Lecture notes: a nanobody against a single-stranded DNA-binding protein

The target is a single-stranded DNA-binding protein from Clostridia; the sequence used may be one domain of it.

Target sequence: MNNVSLVGRLAGDPGLRYTEGGTALAGFVLAVDRPYTDENGEKEVEFIKIVAFGKVGEACAKYLSKGRRVGVGGSLRTARWQGEDGRSRQRVEVVARMVEFLDGKHRYEQNANEENEGSESNG

Starting nanobody, numbered sequentially along the chain: QVQLVESGGGLVQSGDSLRLSCTASGRIDNNWLVGWYRQAPGKRRELVADILGPSTKEYADSVKGRFTISRDNTKDTVYLQMNSLKPEDTAVYYCNAENVVRYLNYWGKGTQVTVSS

Co-folded model of the target and the binder:
Amino acid sequence: MNNVSLVGRLAGDPGLRYTEGGTALAGFVLAVDRPYTDENGEKEVEFIKIVAFGKVGEACAKYLSKGRRVGVGGSLRTARWQGEDGRSRQRVEVVARMVEFLDGKHRYEQNANEENEGSESNG
Amino acid sequence: QVQLVESGGGLVQSGDSLRLSCTASGRIDNNWLVGWYRQAPGKRRELVADILGPSTKEYADSVKGRFTISRDNTKDTVYLQMNSLKPEDTAVYYCNAENVVRYLNYWGKGTQVTVSS
Repeated sequence: MNNVSLVGRLAGDPGLRYTEGGTALAGFVLAVDRPYTDENGEKEVEFIKIVAFGKVGEACAKYLSKGRRVGVGGSLRTARWQGEDGRSRQRVEVVARMVEFLDGKHRYEQNANEENEGSESNG
Repeated sequence: QVQLVESGGGLVQSGDSLRLSCTASGRIDNNWLVGWYRQAPGKRRELVADILGPSTKEYADSVKGRFTISRDNTKDTVYLQMNSLKPEDTAVYYCNAENVVRYLNYWGKGTQVTVSS
């Protein structure tokens, strides 16, 4: 079983690109509060890369921005690639199957009116 | 467009410390993976350390316990504290910044670190 559930706020604006096969690939970094403070009494926050493919990804890129609160359901993945040095790299990320927008309608409706007109997508 | 400027390299003796700095010309926020690579003569460029956001760090096995990466987002600057330097640490050290959500990738020009025995 590989199932992850997260609630957090976007640490920055999402990015969107398309694979060579035309599949949308959106990404963002999610700041997730831990339920406890550290030994110094400071709030602990995890920064987790989220990737979303296809329609989920397109919706994230279209409607989300820095500071927006979301729920993410998905799977952990160890992303592996070859660096410019030829060595294997890895980073843990979450592949989202579901992203639920948790902010109030005011923020949601404002973003819906400000569609990302800079996209070159014709699909 | 982001430009990266490294500083702090030089010639030191084995066992010495150096601190490298890399300052970005634009805002480096928590969407950015920032780090240090190095390339010795005749070798491929290799990852030394990187950091995503304020605290998600990775180190090459060869530098764990000796090097520490940190960043100051108010100054758009990333640091590499290099302690207990060895001759095999001799290389040109490059700053790299990757926006992990927009897949933008920038490199600095490098700073030479030379460690003599």

Every structure and every verdict on binding below comes from computation, not from a laboratory measurement.

Round 1. Three edits go in together: Trp32Tyr and Leu33Tyr in CDR1, and Val101Ile in CDR3. The starting design has no pose the model trusts, so the old residues' contacts cannot be read. Logged: Trp32Tyr, Leu33Tyr and Val101Ile. Predicted affinity for the target: improved. All three are carried forward as the new baseline. In the new model, Tyr33 lies against the target's Lys49 and Arg91, while Ile101 packs against Gly15, Leu16 and Gly27 and its backbone hydrogen-bonds to Arg17. Tyr32 has no lasting contact. The larger Ile101 probably fills its site better than valine, but the edits arrive together, so none can be given the credit.

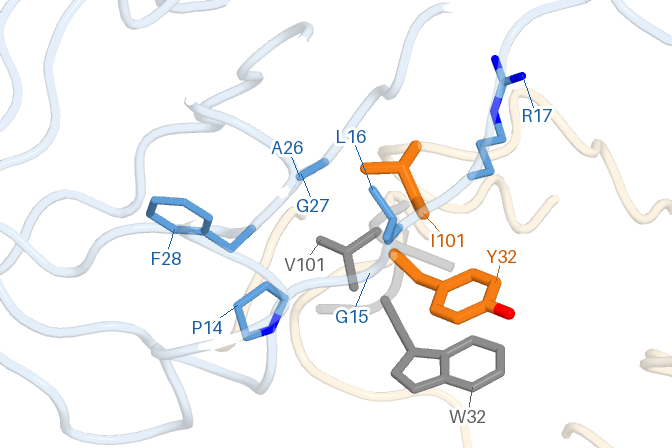
Val101Ile and Trp32Tyr near the target's Gly15, Leu16, Arg17 and Gly27, with the old side chains in gray, the new ones in orange and the target's residues in blue. Each close-up shows one of several predicted models, with close polar atoms joined by dashes; the text goes by what most predictions agree on, which may be fewer bonds.

Round 2. The single edit is Val100Leu, in CDR3. In the baseline, Val100 packs against the target's Lys49, and its backbone hydrogen-bonds to the same residue. For binding to the target, Val100Leu is predicted to be harmful. The baseline stays. The model no longer settles on a reliable pose, so Leu100's contacts are unknown. Both side chains are nonpolar, so the likelier problem is leucine's extra size.

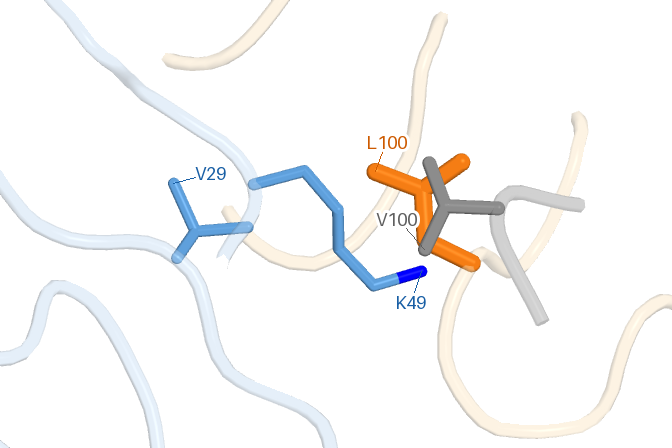
Val100Leu beside the target's Val29 and Lys49.

Round 3. Two edits are paired: Tyr33Asp in CDR1 and Arg102Glu in CDR3. Tyr33 packs against the target's Lys49 and Arg91; Arg102 only grazes Arg17. The Tyr33Asp and Arg102Glu variant shows much poorer predicted binding, and the baseline stays. No dependable pose remains to show what the new residues do. Opposite charges should attract here, since both new acids would face basic target residues, so charge alone does not explain the loss. Aspartate may simply be too small to replace the tyrosine's broad ring, though the pairing leaves the blame unassigned.

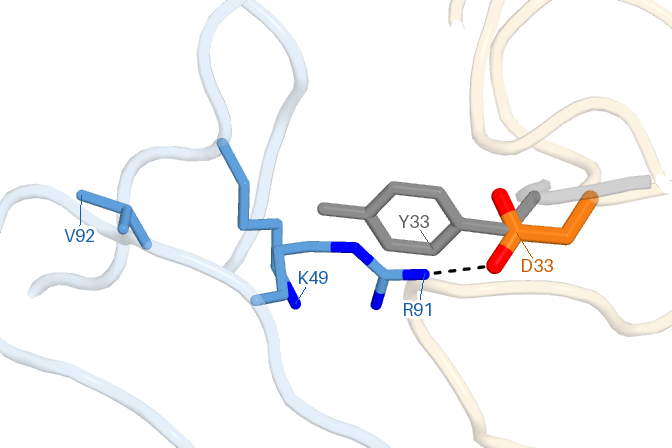
Tyr33Asp beside the target's Lys49, Arg91 and Val92.

Round 4. Position 100 is edited again, this time as Val100Thr. The baseline valine is the one from round 2, with its packing and its backbone hydrogen bond, both to the target's Lys49. As for Val100Thr, the binder is predicted to end up binding far worse. The baseline stays. Again the pose is too uncertain to read. Threonine is close to valine in size but carries a polar hydroxyl, so this site probably prefers a nonpolar side chain.

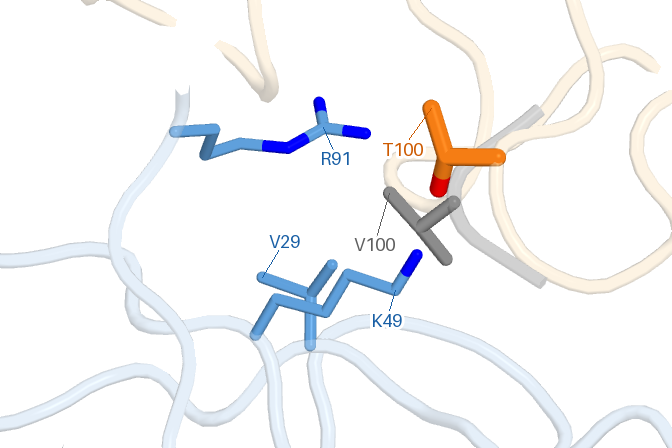
Val100Thr beside the target's Val29, Lys49 and Arg91.

Round 5. The edits are Leu52Val in CDR2 and Arg102Trp in CDR3. Leu52 packs against the target's Val29, and Arg102 has only slight contact with Arg17. Logged: Leu52Val and Arg102Trp. Predicted affinity for the target: much worsened. The baseline stays. The new contacts cannot be read with any confidence. Valine is shorter than leucine and may leave Val29 less well covered, but the bulky tryptophan changes at the same time, and the round cannot separate the two.

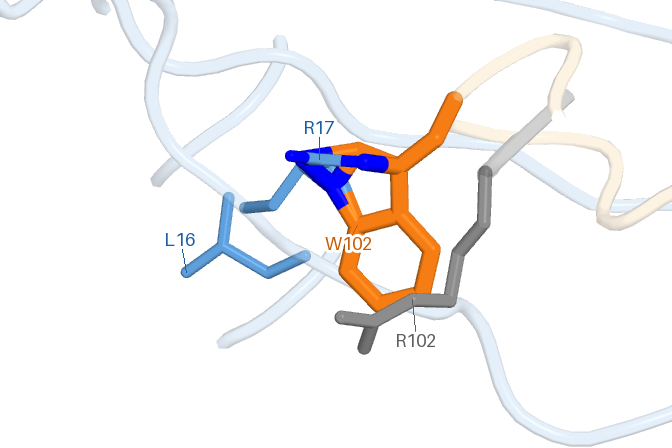
Arg102Trp beside the target's Leu16 and Arg17.

Round 6. Leu52Phe is tested alone. The leucine it replaces, in CDR2, packs against the target's Val29. For binding to the target, Leu52Phe is predicted to be strongly harmful. The baseline stays. The model offers no firm pose for Phe52. Phenylalanine is just as greasy as leucine but bulkier, so the pocket around Val29 probably has limited room.

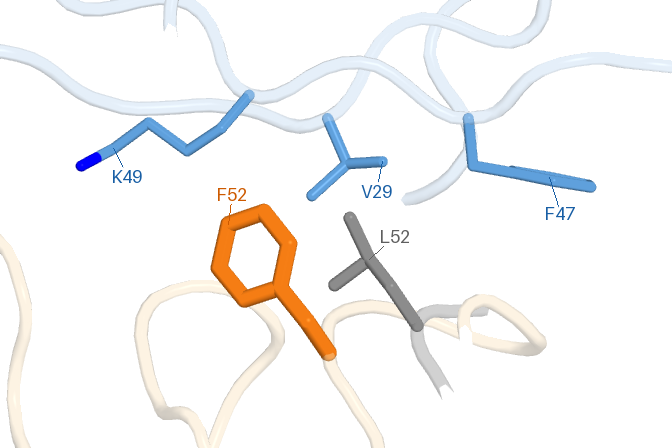
Leu52Phe beside the target's Val29, Phe47 and Lys49.

Round 7. Val100Leu returns, now with Glu98Asp, also in CDR3. Glu98 has no lasting contact with the target in the baseline, while Val100 holds Lys49 by packing and by its backbone. The Glu98Asp and Val100Leu variant shows much poorer predicted binding, and the baseline stays. Its pose is not reliable. Val100Leu alone, in round 2, is predicted to cost less than this pair does, which hints that shortening the acid at 98 does further damage. The contacts do not show how.

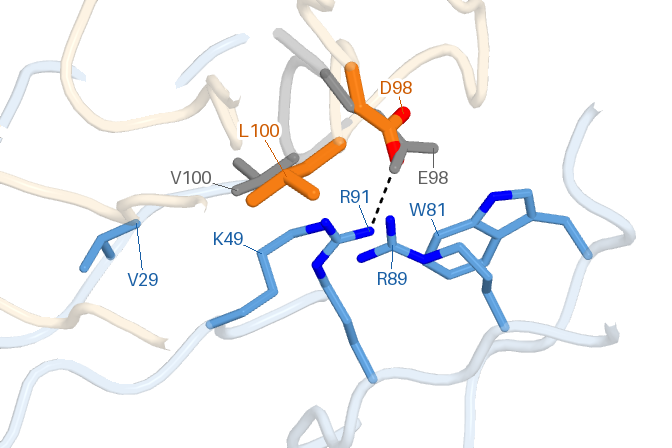
Val100Leu and Glu98Asp near the target's Val29, Lys49, Arg89 and Arg91.

Round 8. Three edits combine: Pro54Asp and Thr56Pro in CDR2, and Glu98Ser in CDR3. Pro54 packs against the target's Phe47, the side chain of Thr56 hydrogen-bonds to the backbone of Phe47, and Glu98 has no steady partner. As for Pro54Asp, Thr56Pro and Glu98Ser, the binder is predicted to end up binding worse. The baseline stays. The variant's own contacts are too uncertain to describe. Proline's side chain cannot form the hydrogen bond that Thr56 makes, which may contribute, but the three effects cannot be told apart.

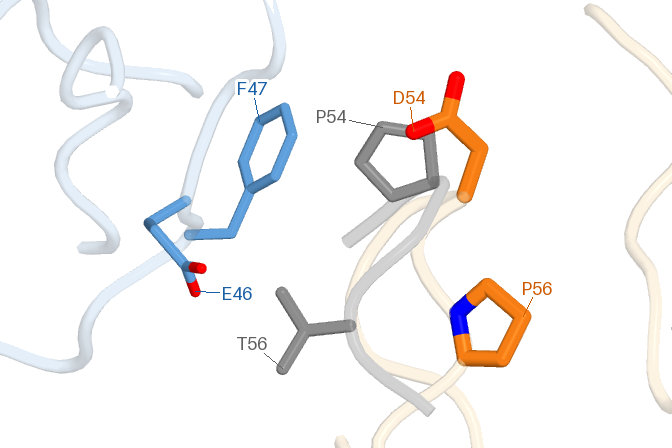
Pro54Asp and Thr56Pro beside the target's Glu46 and Phe47, with the variant laid onto the earlier design's pose.

Round 9. Three CDR3 edits go in together: Val100Leu, Ile101Val and Tyr103Gly. Val100 holds Lys49 as before; Ile101 packs against the target's Gly15, Leu16 and Gly27, with a backbone hydrogen bond to Arg17; Tyr103 packs against Arg17. Logged: Val100Leu, Ile101Val and Tyr103Gly. Predicted affinity for the target: worsened. The baseline stays. No clear pose emerges. Glycine has no side chain to cover Arg17, a likely loss, yet Val100Leu is already predicted to hurt alone, so the shares stay unknown.

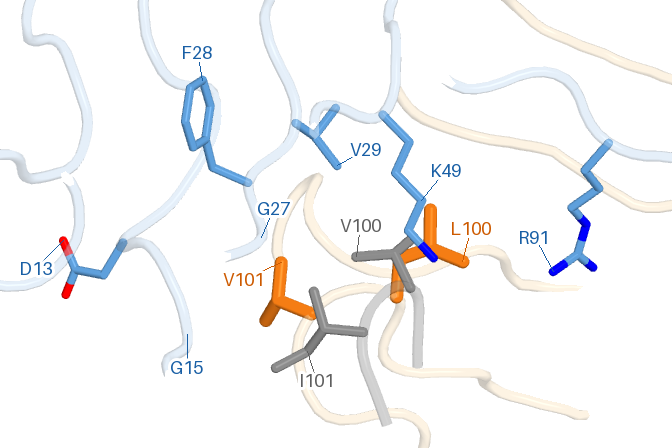
Ile101Val and Val100Leu near the target's Gly15, Gly27, Val29 and Lys49.

Round 10. Two CDR2 edits are made: Asp50Glu and Pro54Thr. Asp50 forms a salt bridge with the target's Arg91, and Pro54 packs against Phe47. For binding to the target, Asp50Glu with Pro54Thr is predicted to be strongly beneficial. Both edits join the baseline. Glu50 now bridges to both Arg89 and Arg91, while Thr54 has only a faint contact with Phe47. Elsewhere, the binder's Arg44 packs against Asp85 and its Arg45 forms a salt bridge with Glu84. Glutamate keeps the negative charge on a longer side chain, which probably helps it engage both arginines; Pro54Thr's own share is not isolated.

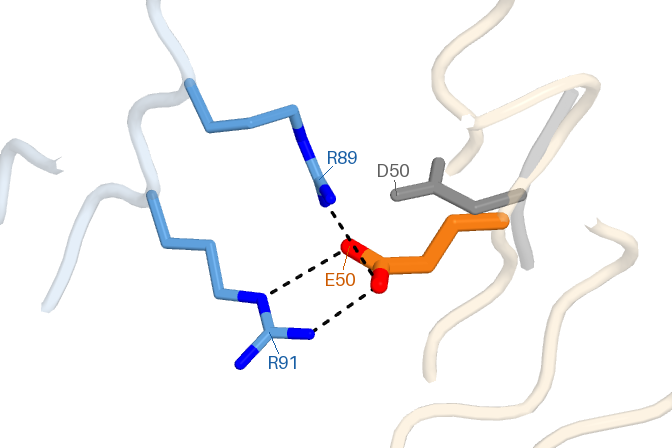
Asp50Glu beside the target's Arg89 and Arg91.

Round 11. The edits are Tyr33Phe in CDR1, with Gly53Glu and Glu58Gly in CDR2. Tyr33 packs against the target's Lys49 and Arg91; Gly53 lightly touches Phe47; Glu58 lightly touches Arg89 and Gln90. The Tyr33Phe, Gly53Glu and Glu58Gly variant shows much poorer predicted binding, and the baseline stays. Phe33 keeps Arg91 but loses Lys49, Glu53 packs against Phe47, and Gly58 has no steady contact. Phenylalanine keeps the ring but lacks tyrosine's polar hydroxyl, which may matter here, although any of the three edits could be responsible.

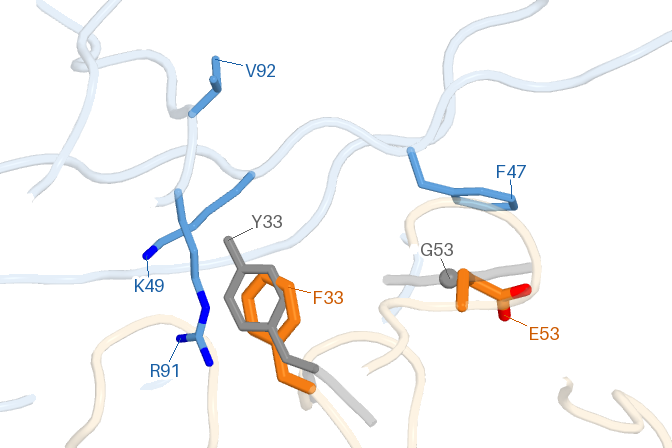
Tyr33Phe and Gly53Glu near the target's Phe47, Lys49 and Arg91.

Round 12. Val100Leu is tried on the newer baseline, with Arg102Asn, both in CDR3. Val100 now packs against the target's Val29 and Lys49 and keeps its backbone hydrogen bond to Lys49; Arg102 has no steady contact. As for Val100Leu and Arg102Asn, the binder is predicted to end up binding worse. The baseline stays. This time the contacts can be read: Leu100 still packs against Lys49 but loses Val29 and the backbone hydrogen bond. Leu52 gains packing on Phe47, and Tyr103 a hydrogen bond to Lys49, without rescuing the result. Leucine's extra bulk is again a plausible cause, and Asn102 makes no steady contact either.

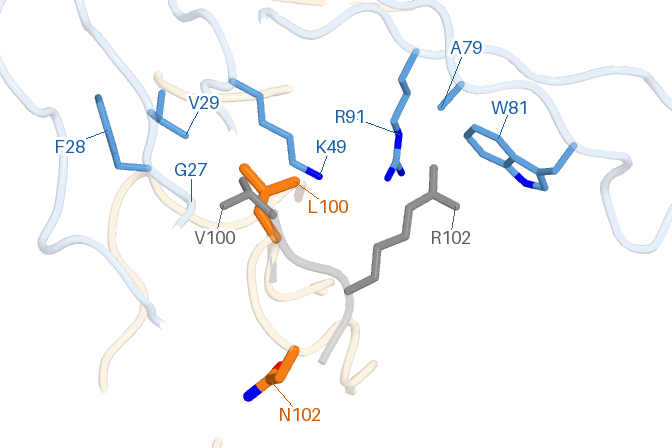
Val100Leu and Arg102Asn near the target's Phe28, Val29 and Lys49.

Round 13. Two CDR2 edits bring in arginine: Glu50Arg and Leu52Arg. Glu50 forms salt bridges with the target's Arg89 and Arg91, and Leu52 packs against Val29. Logged: Glu50Arg and Leu52Arg. Predicted affinity for the target: much worsened. The baseline stays. No trustworthy pose survives. At position 50 an attraction probably becomes a repulsion, positive against positive, while Leu52Arg puts a charge where a greasy side chain sat. The pair is not separated.

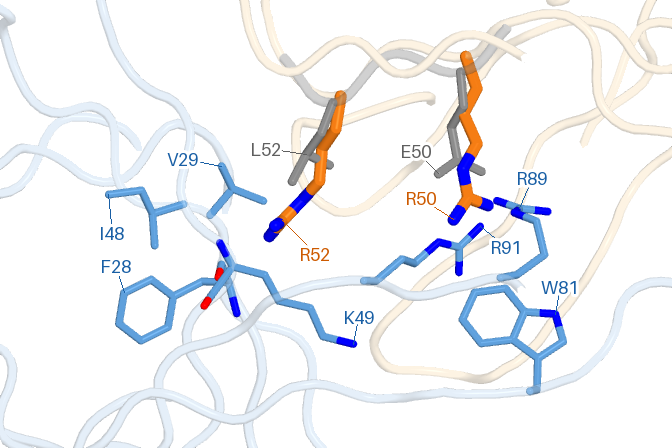
Glu50Arg and Leu52Arg near the target's Val29, Arg89 and Arg91, with the variant laid onto the earlier design's pose.

Round 14. The edit is Asn99His, in CDR3. Asn99 has no steady contact with the target. For binding to the target, Asn99His is predicted to be beneficial. It joins the baseline. His99 just brushes Gly15, and the neighboring Arg102 now packs against Gly15 too. The larger histidine may help this part of the loop settle near Gly15, but such modest contacts do not fully explain the gain.

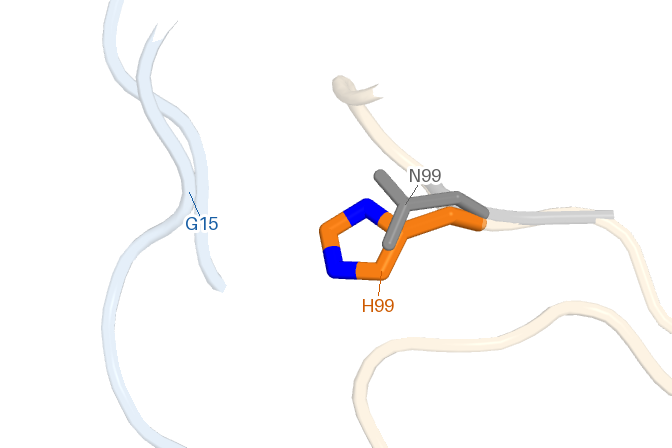
Asn99His beside the target's Gly15.

Round 15. Asn31Phe is tested alone in CDR1. Asn31 packs against the target's Gly12, and its side chain hydrogen-bonds to the backbone of Asp13 and Val29. The Asn31Phe variant shows much poorer predicted binding, and the baseline stays. The pose is no longer dependable. Phenylalanine's side chain cannot form hydrogen bonds of this kind, so their loss is the likely reason.

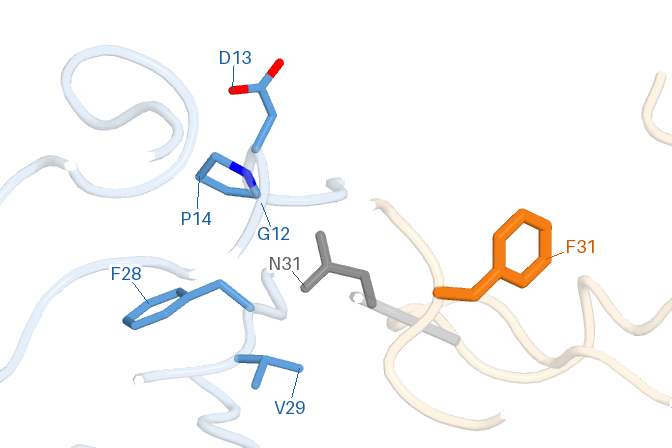
Asn31Phe near the target's Gly12, Asp13 and Val29.

Round 16. The edits are Tyr33Trp in CDR1 and Ser55Asn in CDR2. Tyr33 packs against the target's Lys49 and Arg91, and the side chain of Ser55 hydrogen-bonds to the backbone of Val45. As for Tyr33Trp and Ser55Asn, the binder is predicted to end up binding far worse. The baseline stays. The new contacts cannot be trusted. Both replacements are larger than the originals, so crowding is a reasonable guess, at one site or both.

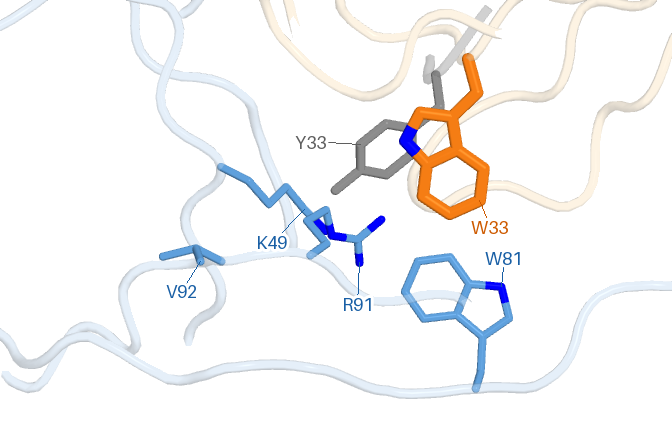
Tyr33Trp beside the target's Lys49, Arg91 and Val92.

Round 17. The edits are Glu58Gln in CDR2 and Arg102Thr in CDR3. Glu58 forms a salt bridge with the target's Arg89, and Arg102 packs against Gly15. Logged: Glu58Gln and Arg102Thr. Predicted affinity for the target: maintained, about level with the baseline, which stays as it was. Gln58 lightly touches Gln90 and Arg91, Thr102 still packs against Gly15, and Arg45 loses its packing on Glu84. Neutral glutamine cannot keep the salt bridge, so that contact is probably not decisive here, unless Arg102Thr offsets its loss.

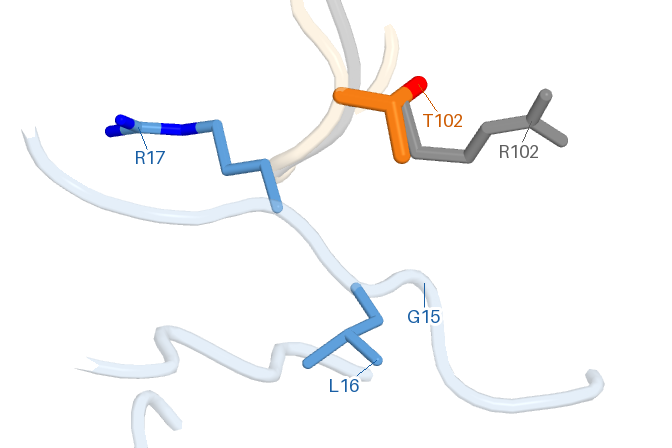
Arg102Thr beside the target's Gly15, Leu16 and Arg17.

The overall best is the design from round 14. It carries Trp32Tyr, Leu33Tyr, Asp50Glu, Pro54Thr, Asn99His and Val101Ile, and is predicted to bind far better than the start.

Final nanobody: QVQLVESGGGLVQSGDSLRLSCTASGRIDNNYYVGWYRQAPGKRRELVAEILGTSTKEYADSVKGRFTISRDNTKDTVYLQMNSLKPEDTAVYYCNAEHVIRYLNYWGKGTQVTVSS

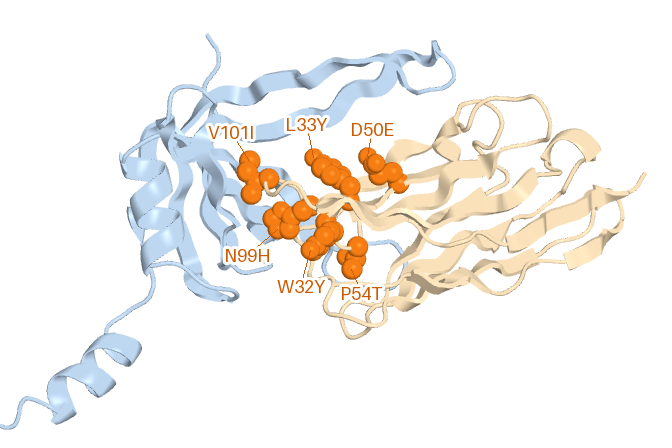
The whole final complex, with the target in pale blue, the binder in pale orange and the side chains that differ from the start as orange spheres.

What does this target want from a binder? The predictions favor a negative charge facing its Arg89 and Arg91. Glutamate at position 50 bridges to both, and the round that puts arginine there fares far worse. Glu98 also pairs with Arg91 in the final model; both rounds that change it lose ground, always with other edits. Glu58 looks more replaceable, since glutamine is tolerated alongside Arg102Thr.

Around the target's Val29 and Lys49, the predictions favor compact, nonpolar side chains. Val100 is the clearest case: leucine and threonine each do worse alone. Leu52 is similar, with phenylalanine failing alone and valine and arginine failing in pairs. Tyrosine looks best at position 33, beside Lys49 and Arg91, though every test there comes with other edits.

The target's exposed backbone favors small polar side chains that can hydrogen-bond to it. Asn31 does this at Asp13 and Val29, and replacing it alone is costly; Ser55 and Thr56 do it at Val45 and Phe47, with support only from combined edits. Near Gly15, Ile101 and His99 belong to the best design, while position 102 seems more forgiving.

At the edge, the binder's Arg44 and Arg45 suit the target's acidic Glu84 and Asp85. Glu46 sits near Asp85 with the same charge, a possible weak spot that no round tests. What the predictions advise against is positive charge facing Arg89 and Arg91, added bulk at positions 52 and 100, and the loss of Asn31.